Student: A tryptophan sits on a helix at the binding site of this target, an HNH endonuclease from Planctomycetia. The target sequence is: MAKCDEGYLCDICQQPVDEIVDSDLYLRYILGEVSWEQLNTAAERHIRCNPVQAQFIVDDDFDPVEVEGDFDKRNFAPEDRKNIEDRVTRAWRRLQEVAKLGIPINEYPLDS

The starting design, an 80-residue minibinder, is: SSPAEREARLRLYYRAKRMVRNVKSLMKGIGDELPESTYEMLRDLIAELRPDDPEKMEEKDGLIVEELIDVVNEVIEEMQ

Predicted complex (target, then binder):
Amino acid sequence: MAKCDEGYLCDICQQPVDEIVDSDLYLRYILGEVSWEQLNTAAERHIRCNPVQAQFIVDDDFDPVEVEGDFDKRNFAPEDRKNIEDRVTRAWRRLQEVAKLGIPINEYPLDS
Amino acid sequence: SSPAEREARLRLYYRAKRMVRNVKSLMKGIGDELPESTYEMLRDLIAELRPDDPEKMEEKDGLIVEELIDVVNEVIEEMQ
């Protein structure tokens, strides 16, 4: 049974993360939450297997993710929710772009 | 080899594939800005790692991956 530090299998559902466009690890790298070292050493996870963050992706090409309970985005002040949605959605869109355009990995982060 | 040893080789294989992909992508972006010796070292480490067959992965491949991480971390720090 694969473990969370494998860097290939999703540490939540244990299925392969086949493409970077589905990778929570690469999304967090673009967001500046994951360093280069963590990108190459940390366990993989599908974006949808991190629903606390994935709920903030608002795009016609992404089926919405809903979270119930304390971490539900609807519990945020409207301005804070919008700011987080804007940033996370921008990062998700950039992830789709970098995969298609072959952009160098050092240029993935939003603040690079 | 044991099932645990085979599983460890498989994990290293995928870790190495991801590292090669990421380092090649980095070299594409900033290779022209690197000292020639650094560029050659990264190129040579990637060529030595060559994760072609999960069953052929060895402990030395893990050491190469760790060395790649260290070199790239230094490069990124120098550019900031």
């Amino acid at each position: 049974m694969a473990k969370c530090d494998e860097g290939y299998l999703c540490d939540i559902c244990q299925q392969p993360v086949d493409e970077i466009v589905d990778s929570d690890l690469y999304l967090r790298y673009i967001l500046g939450e994951v360093s280069w070292e963590q990108l190459n050493t940390a366990a993989e996870r599908h974006i949808r297997c991190n629903p606390v963050q994935a709920q903030f992706i608002v795009d016609d090409d992404f089926d919405p993710v809903e979270v119930e309970g304390d971490f539900d985005k609807r519990n945020f002040a409207p301005e804070d929710r919008k700011n987080i949605e804007d940033r996370v959605t921008r990062a998700w869109r950039r992830l789709q772009e970098v995969a298609k355009l072959g952009i160098p990995i050092n240029e993935y982060p939003l603040d690079s | 080899s044991s099932p645990a040893e085979r599983e460890a080789r498989l994990r290293l294989y995928y870790r190495a594939k991801r590292m090669v992909r990421n380092v090649k992508s980095l070299m594409k972006g900033i290779g022209d800005e690197l000292p020639e010796s650094t560029y050659e070292m990264l190129r040579d480490l990637i060529a030595e790692l060559r994760p072609d067959d999960p069953e052929k992965m060895e402990e030395k491949d893990g050491l190469i991956v760790e060395e790649l991480i260290d070199v790239v971390n230094e490069v990124i720090e120098e550019m900031q």

How do they meet?

Tutor: That tryptophan is the target's W36, touched by N22 on the binder's first helix and by V72 and I76 on its third. The first helix also reaches target Y8, Y26, N40 and I105. All structures and changes in binding here are predicted, not measured.

Student: Call the best design so far the parent. Does Y14→R strengthen its binding?

Tutor: No, predicted binding gets weaker. Y14, on the first helix, rests against the target's loop residue Y8. With arginine there is no reliable pose, perhaps because a flexible, charged chain replaces a ring poorly.

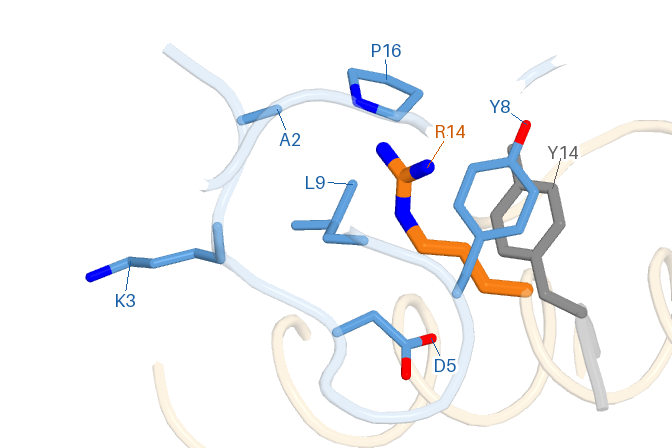
Y14→R near target D5, Y8 and L9, with the old side chain gray, the new one orange and target residues blue. Each close-up shows one of several predicted models, with close polar atoms joined by dashes; some don't hold up in repeat predictions, and the text doesn't count them.

Student: Does Y14→F/K28→E reduce affinity?

Tutor: Yes, computed affinity decreases. Besides altering the ring beside target Y8, this variant replaces first-helix K28, which hydrogen-bonds to the backbone of target G102. Its placement is uncertain, and the pair alone cannot apportion blame.

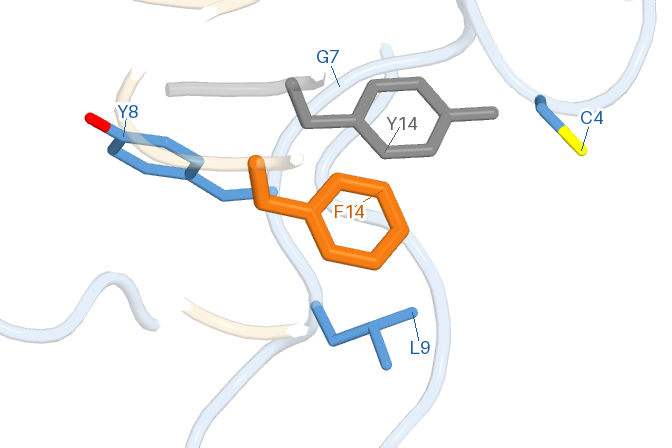
Y14→F near target G7, Y8 and L9.

Student: Is E7→R bad news for binding?

Tutor: Neither good nor bad, as modelled. E7, early in the first helix, has no lasting partner, and arginine only grazes target M1 and D5.

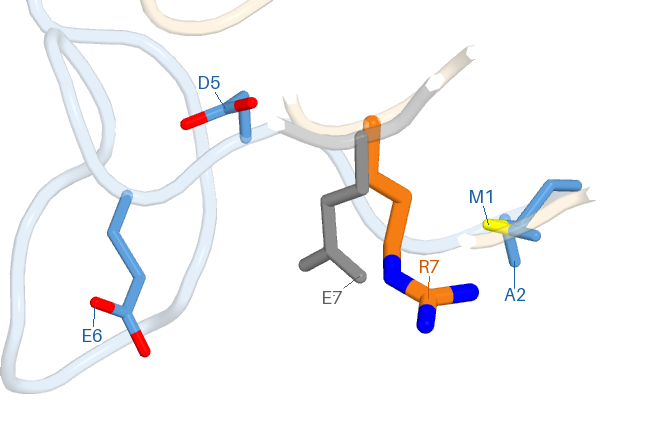
E7→R near target M1, D5 and E6.

Student: Does R11→N leave affinity intact?

Tutor: Yes, predicted affinity holds. Neither side chain at this first-helix position keeps contact with the target.

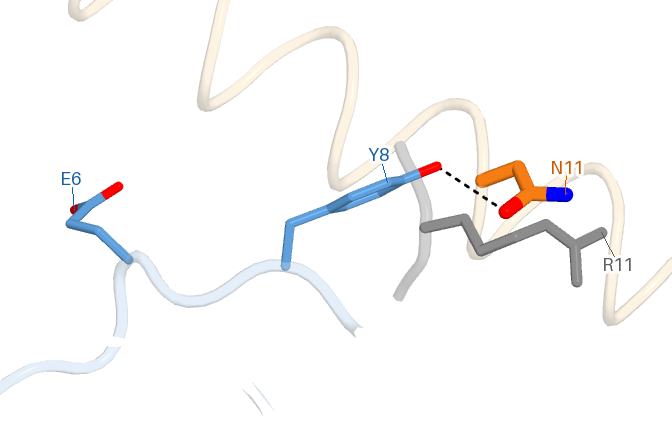
R11→N near target E6 and Y8.

Student: Does Y14→F alone strengthen binding?

Tutor: No, binding is expected to weaken. Phenylalanine keeps the ring that meets target Y8, yet gives no dependable pose. Tyrosine's hydroxyl therefore seems to matter, though the contacts don't show why.

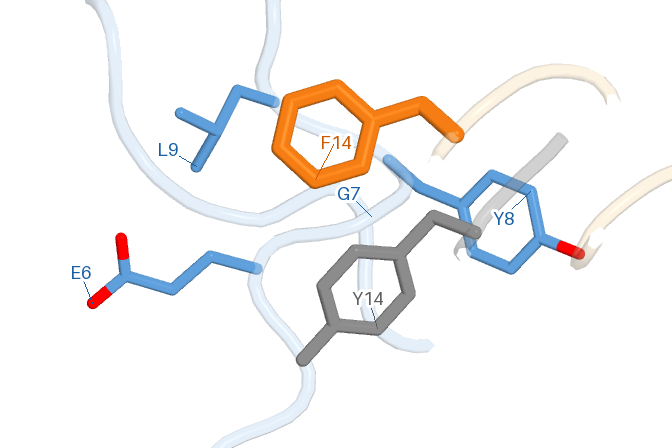
Y14→F near target E6, G7 and Y8.

Student: Does M19→T/N22→V reduce affinity?

Tutor: Yes, modelled affinity falls. On the parent's first helix, M19 lies against target N40, while N22 hydrogen-bonds to target Y26 and N40 and touches W36 and I105. The variant has no clear pose. Threonine is shorter and valine's side chain cannot hydrogen-bond, so either swap could be responsible.

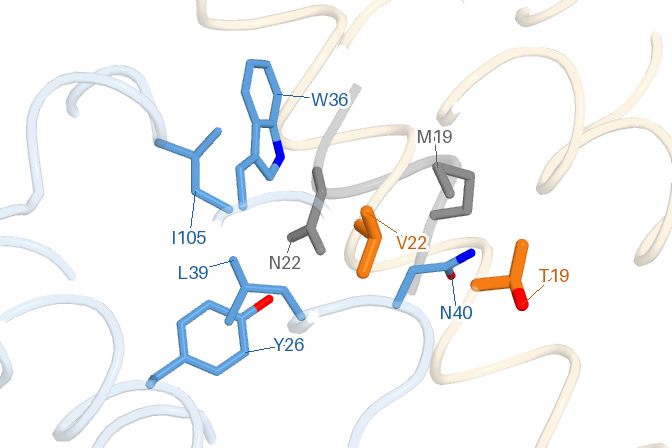
M19→T/N22→V near target Y26, W36, N40 and I105.

Student: Is R11→I bad news?

Tutor: No, it makes little predicted difference. Isoleucine, like arginine and asparagine, finds no steady partner here, so the parent stays.

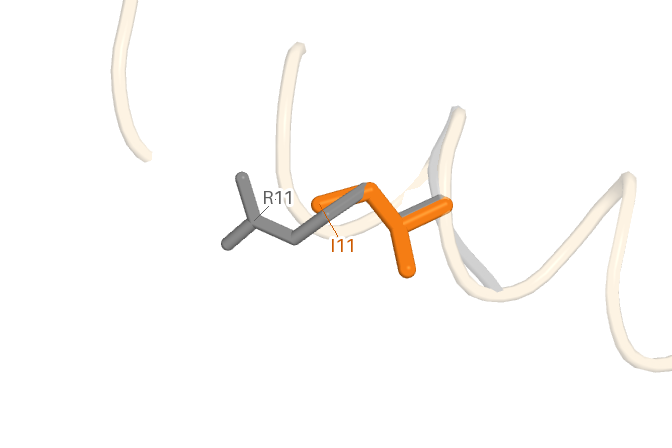
R11→I, with the old binder laid onto the new pose and no target residue close enough to draw.

Student: Does R21→K/I76→V leave affinity intact?

Tutor: Yes, computed affinity is about the same. First-helix R21 skims target I20, whereas lysine holds no contact. Valine still meets target W36, and binder R15 now leans on target Y8. Neither swap is kept.

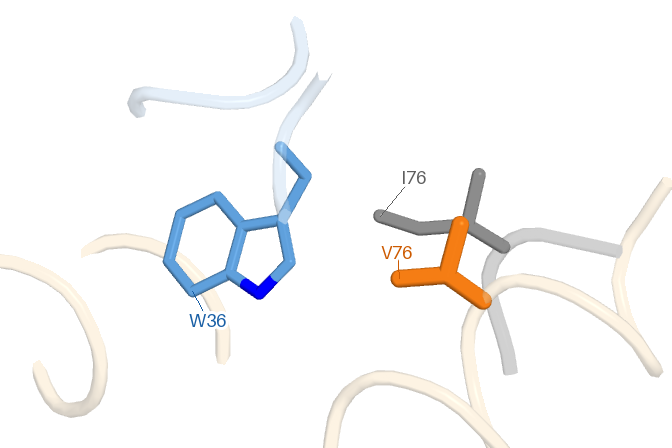
I76→V beside target W36.

Student: Does R18→N strengthen binding?

Tutor: No, predicted binding weakens. R18, on the first helix, lightly brushes target Y8, Y26, L39, N40 and E44. Asparagine leaves the pose unresolved, possibly because it lacks that reach.

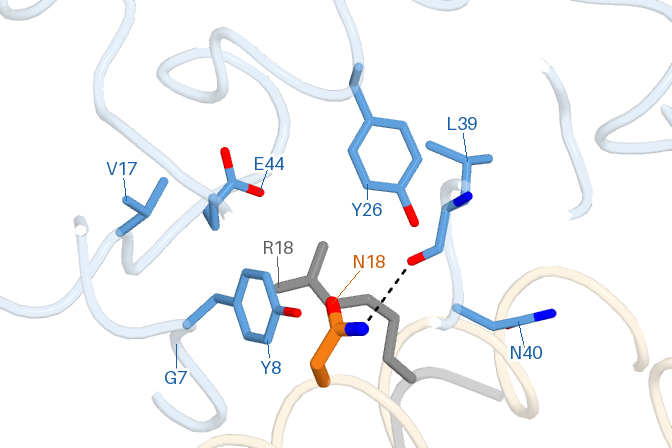
R18→N near target Y8, Y26, L39, N40 and E44.

Student: Does R18→I reduce affinity?

Tutor: Yes, expected affinity decreases, again without a trustworthy pose. Polar and hydrophobic replacements both lose, suggesting that arginine's length or its positive charge near target E44 matters.

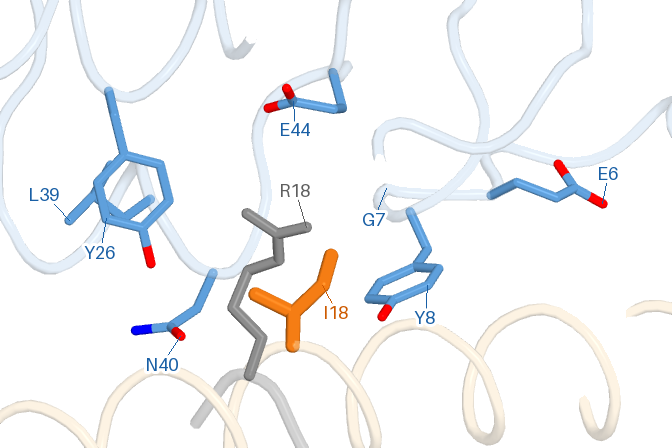
R18→I near target Y8, Y26, L39, N40 and E44.

Student: Is R21→P/I30→K bad news?

Tutor: Yes, the prediction is worse. These first-helix residues make only glancing contact, R21 with target I20 and I30 with target N106, and the variant cannot be placed reliably. Proline may disrupt the helix, but lysine's share is unknown.

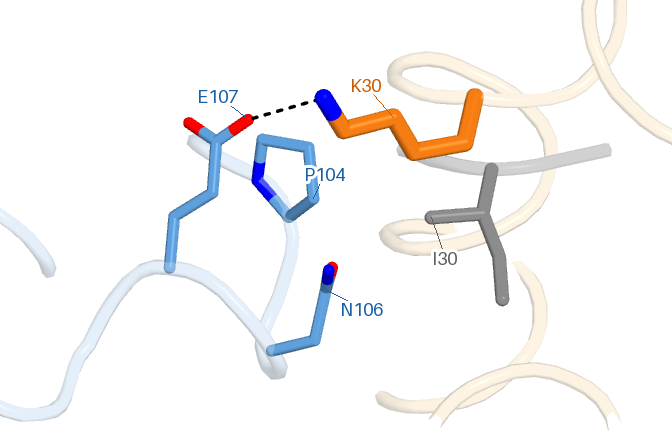
I30→K near target P104, N106 and E107.

Student: Does R15→L/N73→T leave affinity intact?

Tutor: Predicted affinity actually increases, and this variant becomes the parent. First-helix R15 only skims target N40 and T41, whereas leucine settles against T41, plausibly suiting its methyl group. On the third helix, N73 grazes target W36 and E37, and threonine just W36. Neither swap appears alone, so the credit stays with the pair.

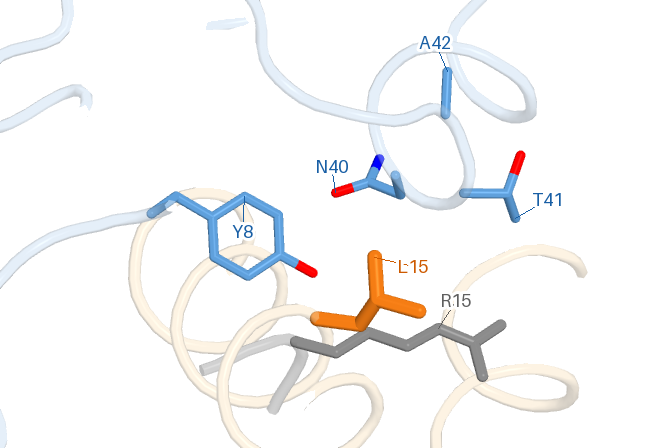
R15→L near target Y8, N40 and T41.

Student: Does L10→R strengthen binding?

Tutor: Yes, modelled binding is far stronger, and the swap is kept. L10, on the first helix, has no stable contact, while arginine just reaches target E6. Binder K28's hydrogen bond to the target G102 backbone also reappears. Attraction to the acidic loop may help, though these contacts hardly explain so large a gain.

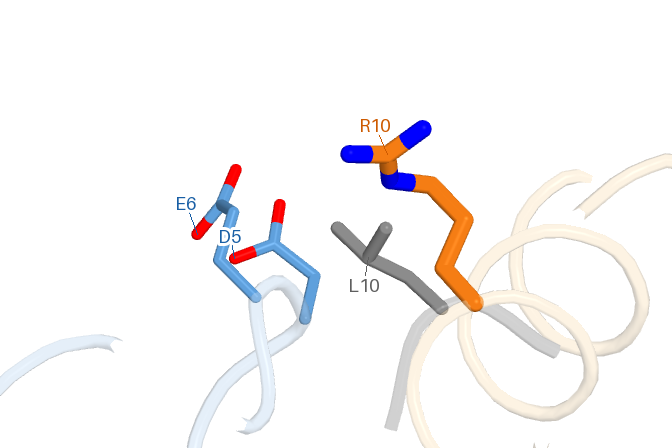
L10→R near target D5 and E6.

Student: Does V72→S reduce affinity?

Tutor: No, computed affinity rises greatly, giving a new parent. Valine simply presses against target W36, while serine keeps that contact and adds a hydrogen bond to it. Tryptophan's ring carries an NH, which probably makes a small hydroxyl a good partner. The gain comes despite binder K28 losing its bond to target G102.

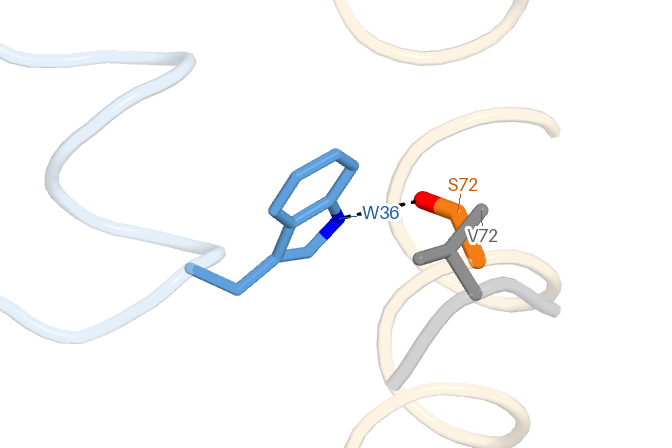
V72→S beside target W36.

Student: Is S72→Q bad news?

Tutor: Yes, predicted binding is far worse. Glutamine loses both the hydrogen bond and the packing with target W36, and merely brushes target N40. The binder shifts, parting its Y14 from target G7, L15 from T41 and M19 from W36. Polarity alone seems insufficient, and glutamine is probably too long.

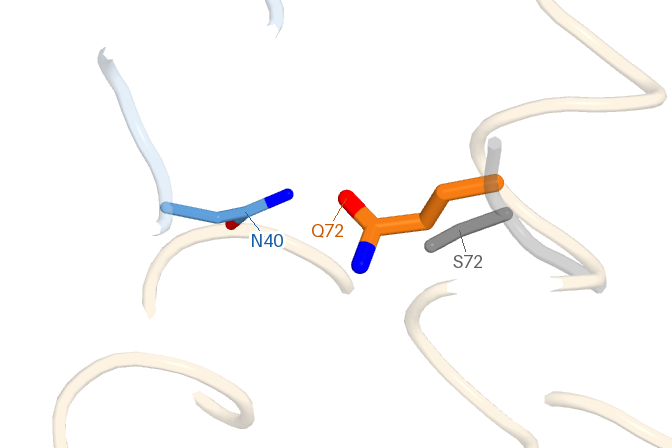
S72→Q near target N40, with the old binder laid onto the new pose.

Student: Does R9→E leave affinity intact?

Tutor: No, expected affinity drops sharply, although neither residue at this first-helix position holds on to the target. Elsewhere, binder M19, N22 and I69 lose their packing against target W36, Y26 and E37, respectively. Binder R18 gains contact with target Y26 and a salt bridge to E44, and binder S37 hydrogen-bonds to target E37. Added negative charge may be unwelcome near an acidic target, but no direct contact explains the drop.

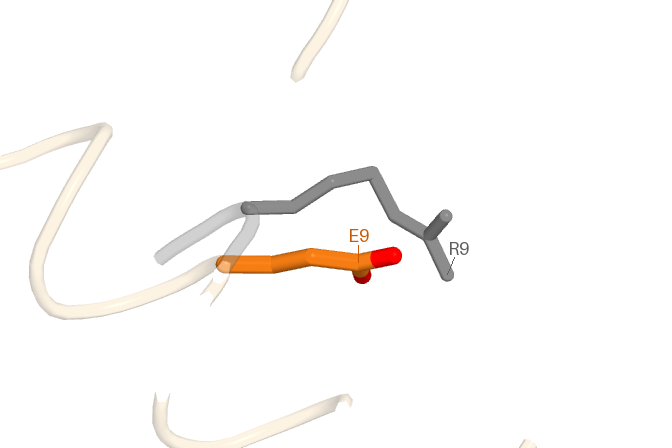
R9→E, with no target residue close enough to draw.

Student: Which design comes out best?

Tutor: The one carrying L10→R/R15→L/V72→S/N73→T, predicted to bind far better than the start, with a confidently modelled interface: SSPAEREARRRLYYLAKRMVRNVKSLMKGIGDELPESTYEMLRDLIAELRPDDPEKMEEKDGLIVEELIDVSTEVIEEMQ

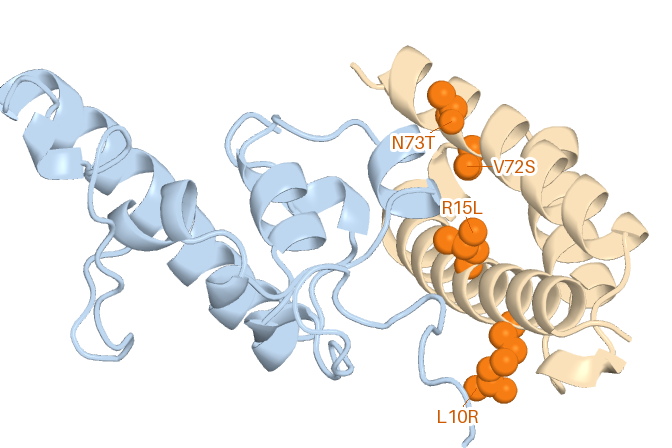
The whole final complex, with the target pale blue, the binder pale orange and side chains that differ from the start as orange spheres.

Student: What does this target want from a binder?

Tutor: Around target W36, the predictions favor a small hydrogen-bonding side chain at binder position 72, together with hydrophobic M19, L26 and I76. Nearby, binder I69 rests on target E37.

Along the first helix, they favor arginine at 10 beside target E6, tyrosine at 14 against the target's E6 to Y8 loop, and leucine at 15 on target T41, a swap seen only together with N73→T. Hydrogen bonds run from binder R18 to the backbone of target L39 and A42, from R21 to Y26, from N22 to Y26 and N40, and from S25 to the I105 backbone.

They disfavor arginine or phenylalanine at 14, shorter side chains at 18, glutamine at 72 and glutamate at 9, as well as the pairs M19→T/N22→V and R21→P/I30→K.